# Mutating an antibody Fv against SdhE

The target was FAD assembly factor SdhE from the Terrabacteria group.

Target sequence: MNPQLLRHLWSLVERSQSSHLLALDDHGLVCWLLEQFVGQQPINQSEADQLHHYIRDKIPLIRDLAQEH

Starting heavy (HC) and light (LC) chains, each numbered sequentially: VH: QVQLVQSGGGLVKPGGSLRLSCAASGFTFSNYEMSWIRQAPGKGLEWVSDISNDGSKTEYADFVKGRLTISRDNVKNSMYLHMNSLRVEDTAVYYCARRNSGFDVWGQGTLVTVSA VL: EIVMTQSPGTLSLSPGETATLSCRASQMVVRIYLAWYQQRRGQAPRLLIYGASNRATDTPDRFRGSGSGTDFILTISRLEPEDFAVYYCQYHFEKYSTFGQGTKLEIK

Folding the sequences together gives this model.
């Protein structure tokens, strides 16, 4: 996966409101983050598929980081 | 010039088998995921199955239940739907489609009729 | 499982009018996987809109897609006779692949 996409994703997570992230179920969290990402940076479907799988794998870490705020 | 040409289909009795074919031309077939979509007479579109560009990953709708098998041959630029244990409710026009941003290329459709 | 629900089921309008077709997902979906298709009688479906709002090749600019989350709209301005057809929305990602039931746009 392009390291630029990863940097933008984690920046997006950091900028997102913690209470909102923690209120979403697994499906909602993945979809919401992807939706925000696509709204900020154009990506093709292959890149979207890669981000989708990556976010799903990182849900526990995303929630841990959101709880620390 | 980009096109998908379908063949196969026809009338078969319940429990029967059939193989549908989809031949691609005008594009690099091995770069694209491919799909089967069906449409029962007078009904809407229903997704059946996907196959990845290299054939290593397949997905099926729940109603398939192991009866239909998708495959592809990137040397022959062709995709197949192997249909077994056919039921009356499998009666439909079957379309092959190329996945890009959405399904941007469709075959002409092949009618499969399952009737006693 | 994601269910795509289209409304209305049938829409009766005259050429020159504007059609508004709705598609609602049962769960939040990512707009990049949301597409709209046109199917004229006796023909294969044709891609109109991908990524919720991007017109496919040869889609006239009177076709506009919008929406995000669970609610998506296809707007067809200045209806032409060839626009009277059935329209399907679709969400497609792995086994979360489903079409709406369709909206039939018919001439009044």
């Amino acid at each position: 996966m392009n390291p630029q996409l990863l940097r933008h994703l984690w920046s997006l997570v950091e900028r997102s409101q913690s209470s909102h992230l923690l209120a979403l179920d697994d499906h909602g969290l993945v979809c919401w983050l992807l939706e925000q990402f696509v709204g900020q940076q154009p990506i093709n479907q292959s890149e979207a598929d890669q981000l989708h799988h990556y976010i799903r794998d990182k849900i526990p870490l995303i929630r841990d980081l959101a709880q620390e705020h | 010039q980009v096109q998908l040409v379908q063949s196969g289909g026809g009338l078969v009795k319940p429990g029967g088998s059939l193989r549908l074919s989809c031949a691609a031309s005008g594009f690099t077939f091995s770069n694209y995921e491919m799909s089967w979509i069906r449409q029962a007479p007078g009904k809407g579109l229903e997704w059946v199955s996907d196959i990845s560009n290299d054939g290593s990953k397949t997905e099926y709708a729940d109603f398939v239940k192991g009866r239909l098998t998708i495959s592809r041959d990137n040397v022959k630029n062709s995709m197949y739907l192997h249909m077994n244990s056919l039921r009356v409710e499998d009666t439909a026009v079957y379309y092959c489609a190329r996945r890009n941003s959405g399904f941007d290329v469709w075959g002409q459709g092949t009618l499969v009729t399952v009737s006693a | 499982e994601i269910v795509m629900t289209q409304s209305p089921g049938t829409l009766s309008l005259s050429p020159g009018e504007t059609a508004t077709l709705s598609c609602r997902a049962s769960q939040m979906v990512v707009r990049i996987y949301l597409a709209w298709y046109q199917q004229r009688r006796g023909q294969a479906p044709r891609l109109l809109i991908y990524g919720a709002s991007n017109r496919a090749t040869d889609t006239p600019d009177r076709f506009r897609g919008s929406g995000s989350g669970t609610d998506f709209i296809l707007t067809i301005s200045r209806l032409e006779p060839e626009d009277f057809a059935v329209y399907y929305c679709q969400y497609h990602f792995e086994k979360y692949s489903t079409f709406g039931q369709g909206t039939k746009l018919e001439i009044k």

Every structure and outcome here reflects a computational prediction, not a laboratory measurement.

## Round 1: LC R to K at position 31, Y to W at position 33

This lysine and tryptophan pair was predicted to destabilize the complex relative to the starting design, which remained the incumbent. LC R31 had formed a salt bridge with target E35, while LC Y33 had packed against and hydrogen bonded to target A48 and D49. Both mutations preserved chemical class but changed shape, perhaps spoiling the fit. The variant could not be placed reliably, so its contacts were unknown.

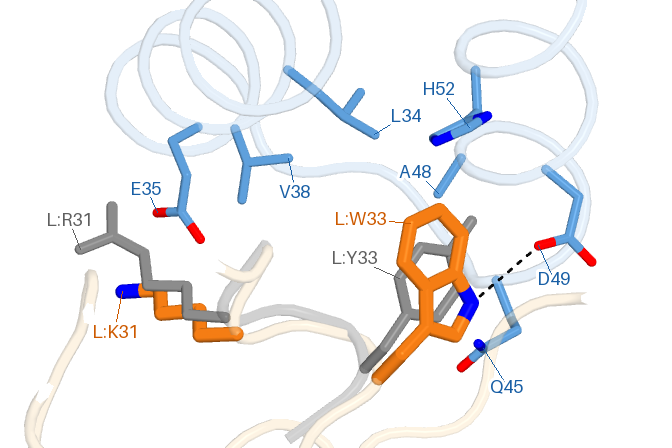
LC R to K at position 31 and Y to W at position 33 (old side chains gray, new orange), with target residues including E35 and D49 in blue. Throughout, dashed lines are the polar contacts of just the one model drawn; the text counts only contacts that most of the models share.

## Round 2: LC R to Y at position 31, I to S at position 32

Tyrosine and serine here were predicted to be strongly deleterious, and no dependable pose emerged. Tyrosine lacked the charge that had paired with target E35, and serine lacked the hydrophobic bulk LC I32 had laid against target I43 and A48. Either loss could have been responsible.

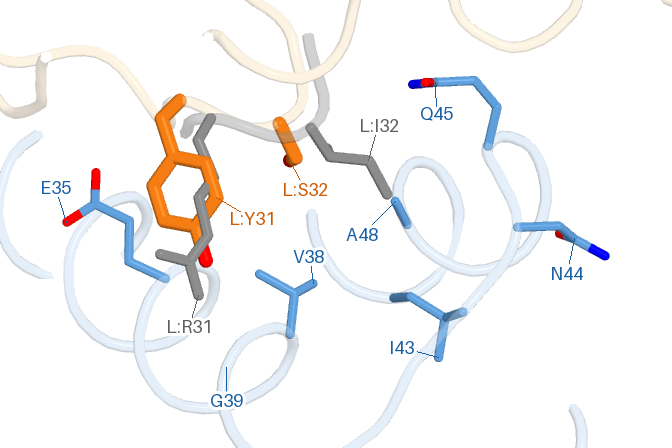
LC R to Y at position 31 and I to S at position 32, with target E35, I43 and A48.

## Round 3: LC V to N at position 30, F to K at position 93

Introducing asparagine and lysine was predicted to destabilize the complex severely. LC V30 had rested on target C31 and L34, and LC F93 on target D49 and H52. Polar replacements probably packed less well, although the new arrangement was too uncertain to tell.

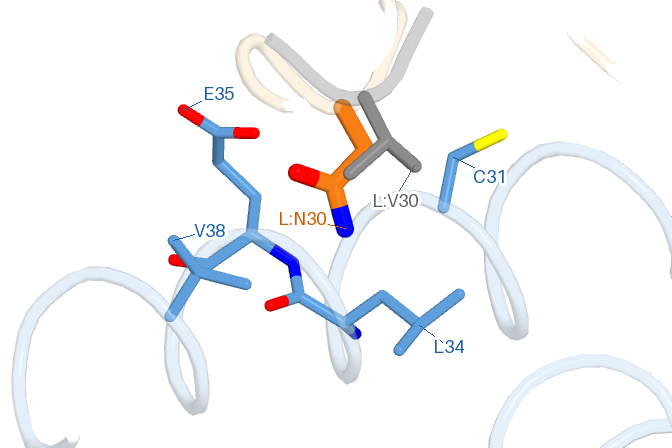
LC V to N at position 30, overlaid on the earlier pose, with target C31 and L34.

## Round 4: LC Q to Y at position 27

The tyrosine was predicted to be roughly neutral and was not kept. LC Q27 had leaned on target H27, whereas its replacement made no consistent target contact, suggesting that this interaction contributed little.

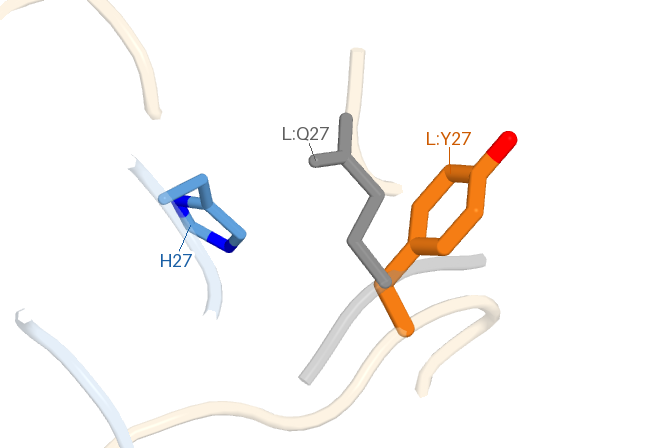
LC Q to Y at position 27, with target H27.

## Round 5: HC N to D at position 100, S to D at position 101

These two CDR-H3 aspartates were predicted to stabilize the complex, and both entered the incumbent. The original residues had only grazed target Q45. HC D100 still did, but HC D101 hydrogen bonded to that residue's backbone. Carboxylates are good acceptors for backbone amides, making this a plausible source of the gain, though neither mutation was tried alone.

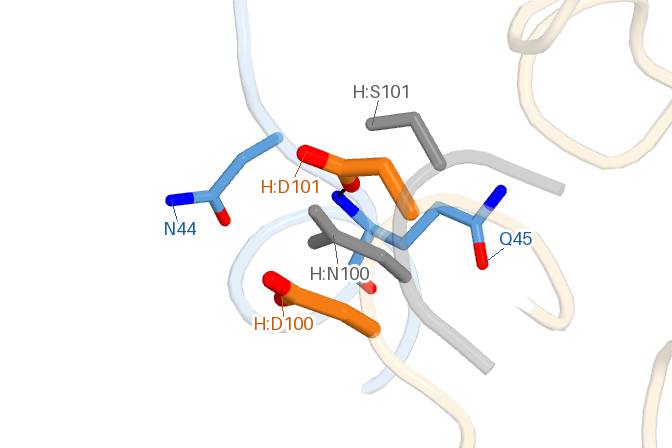
HC N to D at position 100 and S to D at position 101, with target N44 and Q45.

## Round 6: LC Y to G at position 33

Glycine was predicted to be highly deleterious, leaving no trustworthy pose. LC Y33 had covered target Q45, A48 and D49, hydrogen bonding to the latter two. Removing the side chain likely left a gap and may have loosened CDR-L1.

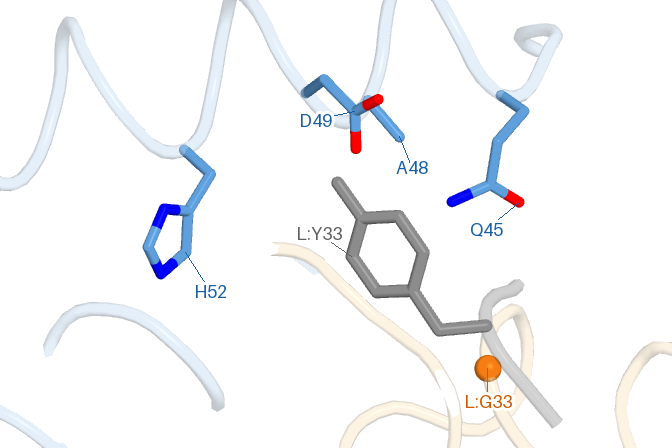
LC Y to G at position 33, with target Q45, A48 and D49.

## Round 7: HC D to N at position 101; LC V to H at position 30, Y to E at position 33

Together, these mutations were predicted to destabilize the complex greatly. Without a reliable pose, several explanations remained open. Asparagine may have weakened the bond to the target Q45 backbone, histidine may have crowded target C31 and L34, and glutamate may have repelled target D49.

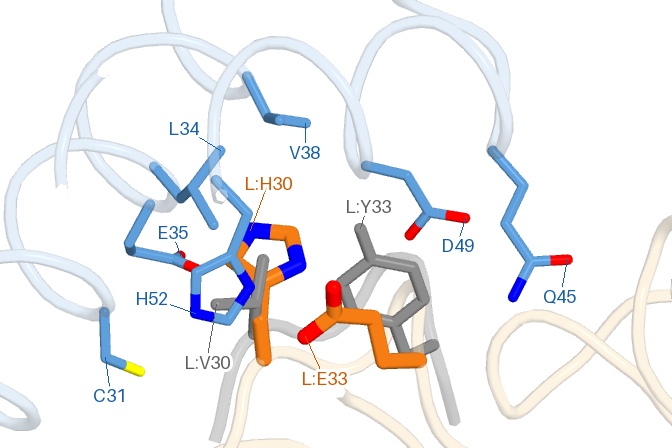
LC V to H at position 30 and Y to E at position 33, with target C31, L34 and D49.

## Round 8: LC Y to M at position 33

Methionine was predicted to be beneficial and was carried forward. It retained the packing on target Q45, A48 and D49 without tyrosine's hydrogen bonds, so those appeared dispensable.

The surroundings also shifted. LC H92 gained a hydrogen bond to target D49, LC V30 reached target E35, and LC E94 traded a hydrogen bond to target H53 for packing on target H52. LC M28 and F93 lost their packing on target W32 and D49, respectively. The flexible side chain may have let the whole interface settle more comfortably.

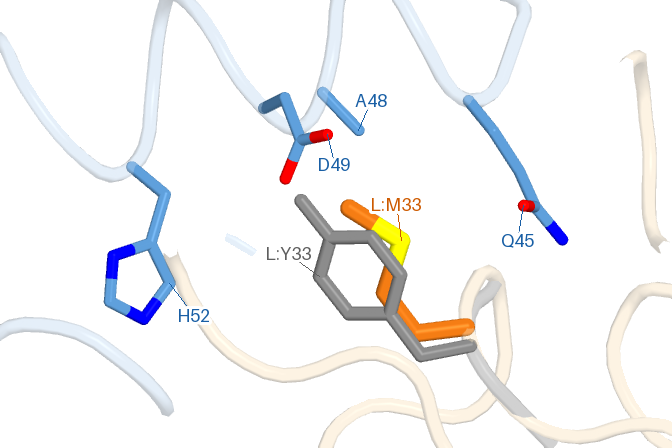
LC Y to M at position 33, with target Q45, A48 and D49.

## Round 9: HC R to K at position 99, D to Y at position 101

This CDR-H3 pair was predicted to be strongly deleterious. HC R99 had made a salt bridge with target D49, which the shorter lysine hardly reached. Tyrosine exchanged the bond to the target Q45 backbone for packing on target I43 and N44, while LC I32 lost its hold on target I43. The new packing apparently could not offset those losses.

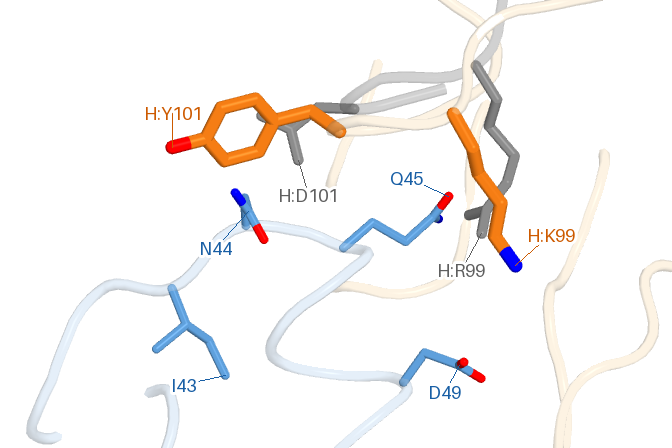
HC R to K at position 99 and D to Y at position 101, with target I43, Q45 and D49.

## Round 10: LC M to T at position 33

Threonine was predicted to destabilize the complex sharply. Where methionine had spanned target Q45, A48 and D49, it merely brushed the first. Hydrogen bonds from HC D101 to target Q45 and LC H92 to target D49 also disappeared. Like glycine, threonine seemed too short for this site.

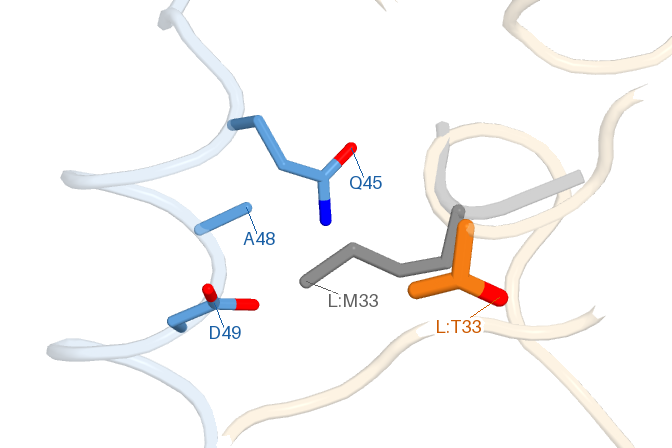
LC M to T at position 33, with target Q45, A48 and D49.

## Round 11: HC D to Y at position 100; LC I to R at position 32, E to R at position 94

The tyrosine and two arginines were predicted to be severely deleterious, with no credible placement of the Fv. HC D100 had made little contact, but LC I32 had nestled against target V38, I43 and A48, and LC E94 had formed a salt bridge with target R56. Arginine plausibly suited neither the hydrophobic patch nor the positive neighbor.

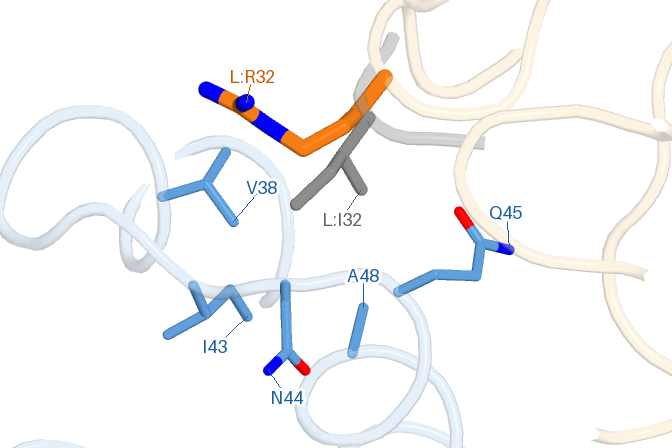
LC I to R at position 32, with target V38, I43 and A48.

## Round 12: LC V to S at position 30, E to W at position 94

Serine and tryptophan were predicted to destabilize the complex by a wide margin. Serine only skimmed target C31, L34 and E35, where valine had packed. Tryptophan lay against target H53, giving up glutamate's contact with target H52 and salt bridge with target R56. Both changes may have contributed.

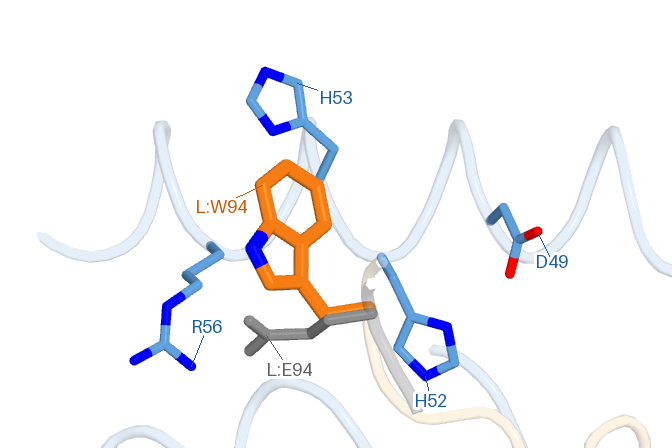
LC E to W at position 94, with target H52, H53 and R56.

## Round 13: LC V to S at position 30, K to H at position 95

Serine paired with histidine was also predicted to be highly deleterious. LC position 95 scarcely met target H53 before or after, while serine kept only the packing on target L34. That pointed toward the loss of valine, without isolating it.

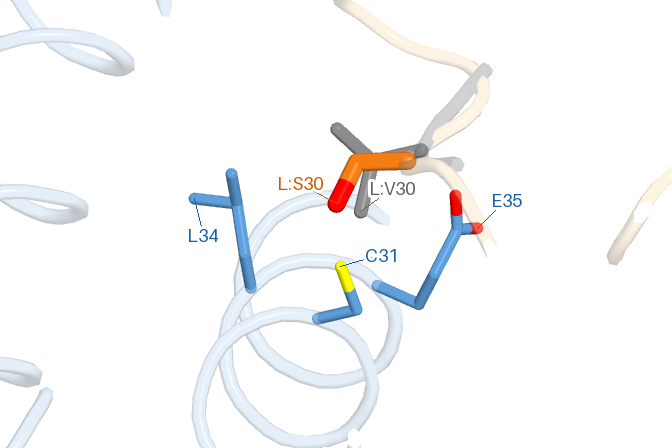
LC V to S at position 30, with target C31, L34 and E35.

## Round 14: HC D to N at position 101, G to R at position 102; LC F to A at position 93

This combination was predicted to destabilize the complex greatly, and its pose was unresolved. Both HC residues had hydrogen bonded with target Q45, an arrangement the bulky arginine might have disrupted. Alanine also removed the LC ring that had touched target H27 and H52.

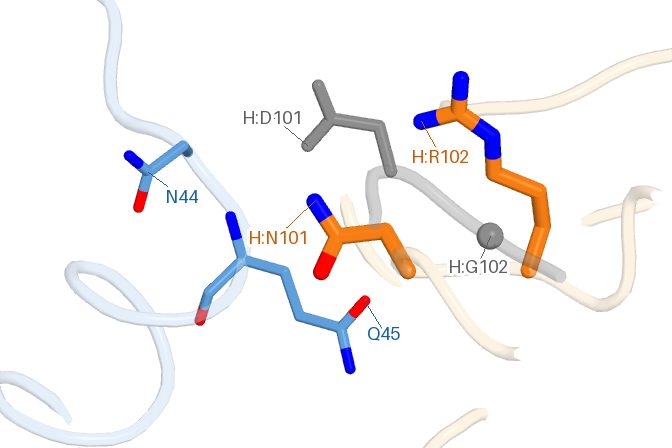
HC D to N at position 101 and G to R at position 102, with target N44 and Q45.

## Round 15: HC G to S at position 102; LC M to W at position 28, K to G at position 95

These mutations were predicted to stabilize the complex, and all three joined the incumbent. LC W28 kept methionine's backbone hydrogen bond to target H27 and extended its packing from target C31 to G28 and W32. HC S102 lost glycine's bond to target Q45, and LC G95 made only glancing contact with target D49.

Elsewhere, HC D101 and LC I32 gained packing on target N44, while losses included the salt bridge from HC R99 to target D49. The broad indole ring offered a likely explanation for the gain, but its contribution was not separated from the others.

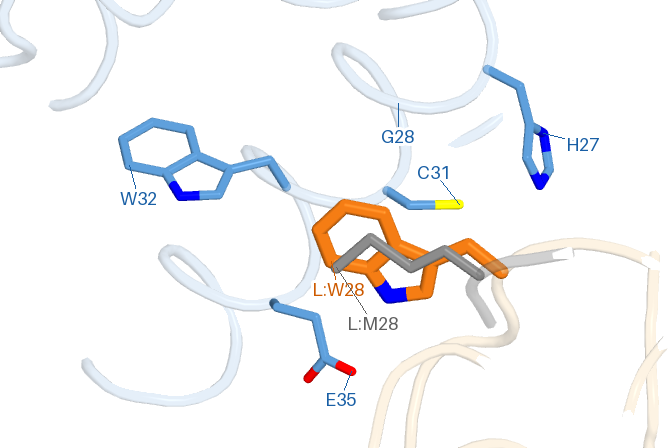
LC M to W at position 28, with target H27, G28, C31 and W32.

## Round 16: LC F to L at position 93

Leucine was predicted to be essentially neutral, so phenylalanine stayed. Both packed against target H52, suggesting that hydrophobic bulk sufficed without an aromatic ring.

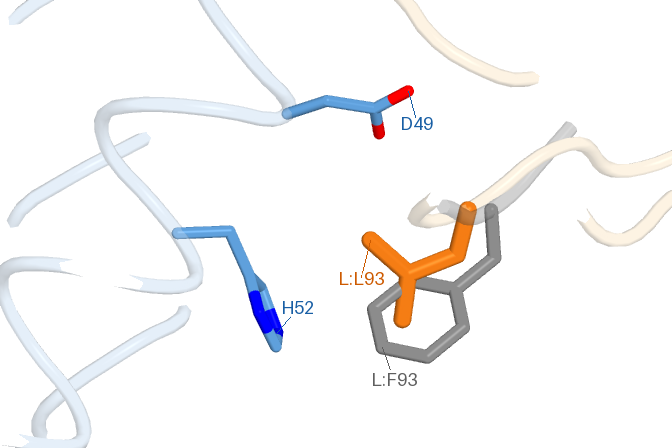
LC F to L at position 93, with target D49 and H52.

## The final design

The best design came from round 15 and included the mutations from rounds 5 and 8. It was predicted to form a far more stable complex than the start, with a confidently modelled interface.

Final sequence: VH: QVQLVQSGGGLVKPGGSLRLSCAASGFTFSNYEMSWIRQAPGKGLEWVSDISNDGSKTEYADFVKGRLTISRDNVKNSMYLHMNSLRVEDTAVYYCARRDDSFDVWGQGTLVTVSA VL: EIVMTQSPGTLSLSPGETATLSCRASQWVVRIMLAWYQQRRGQAPRLLIYGASNRATDTPDRFRGSGSGTDFILTISRLEPEDFAVYYCQYHFEGYSTFGQGTKLEIK

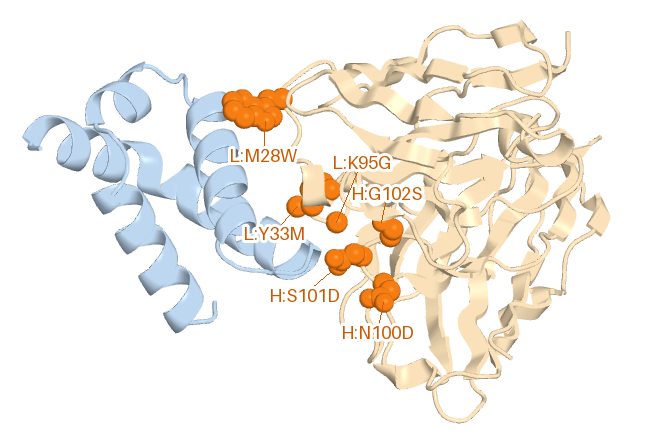
The final complex, with the target pale blue, the binder pale orange and mutated side chains as orange spheres.

## What this target wanted

The predictions favored a largely hydrophobic CDR-L1: a large side chain at LC 28 against target C31 and W32, valine at LC 30 beside target L34, and isoleucine at LC 32 on target V38 and I43. At LC 33, where single mutations gave the clearest evidence, flexible methionine beat tyrosine, and small residues fared badly.

Around that core, the favored design had hydrogen bonds from HC R99 and D101 to target Q45, LC H92 to target D49, and the LC R31 backbone to target E35. LC 93 accepted phenylalanine or leucine against target H52. The predictions argued against polar replacements at LC 30 and 32, and against large replacements at HC 101 or LC 94, though these were only tried alongside other mutations.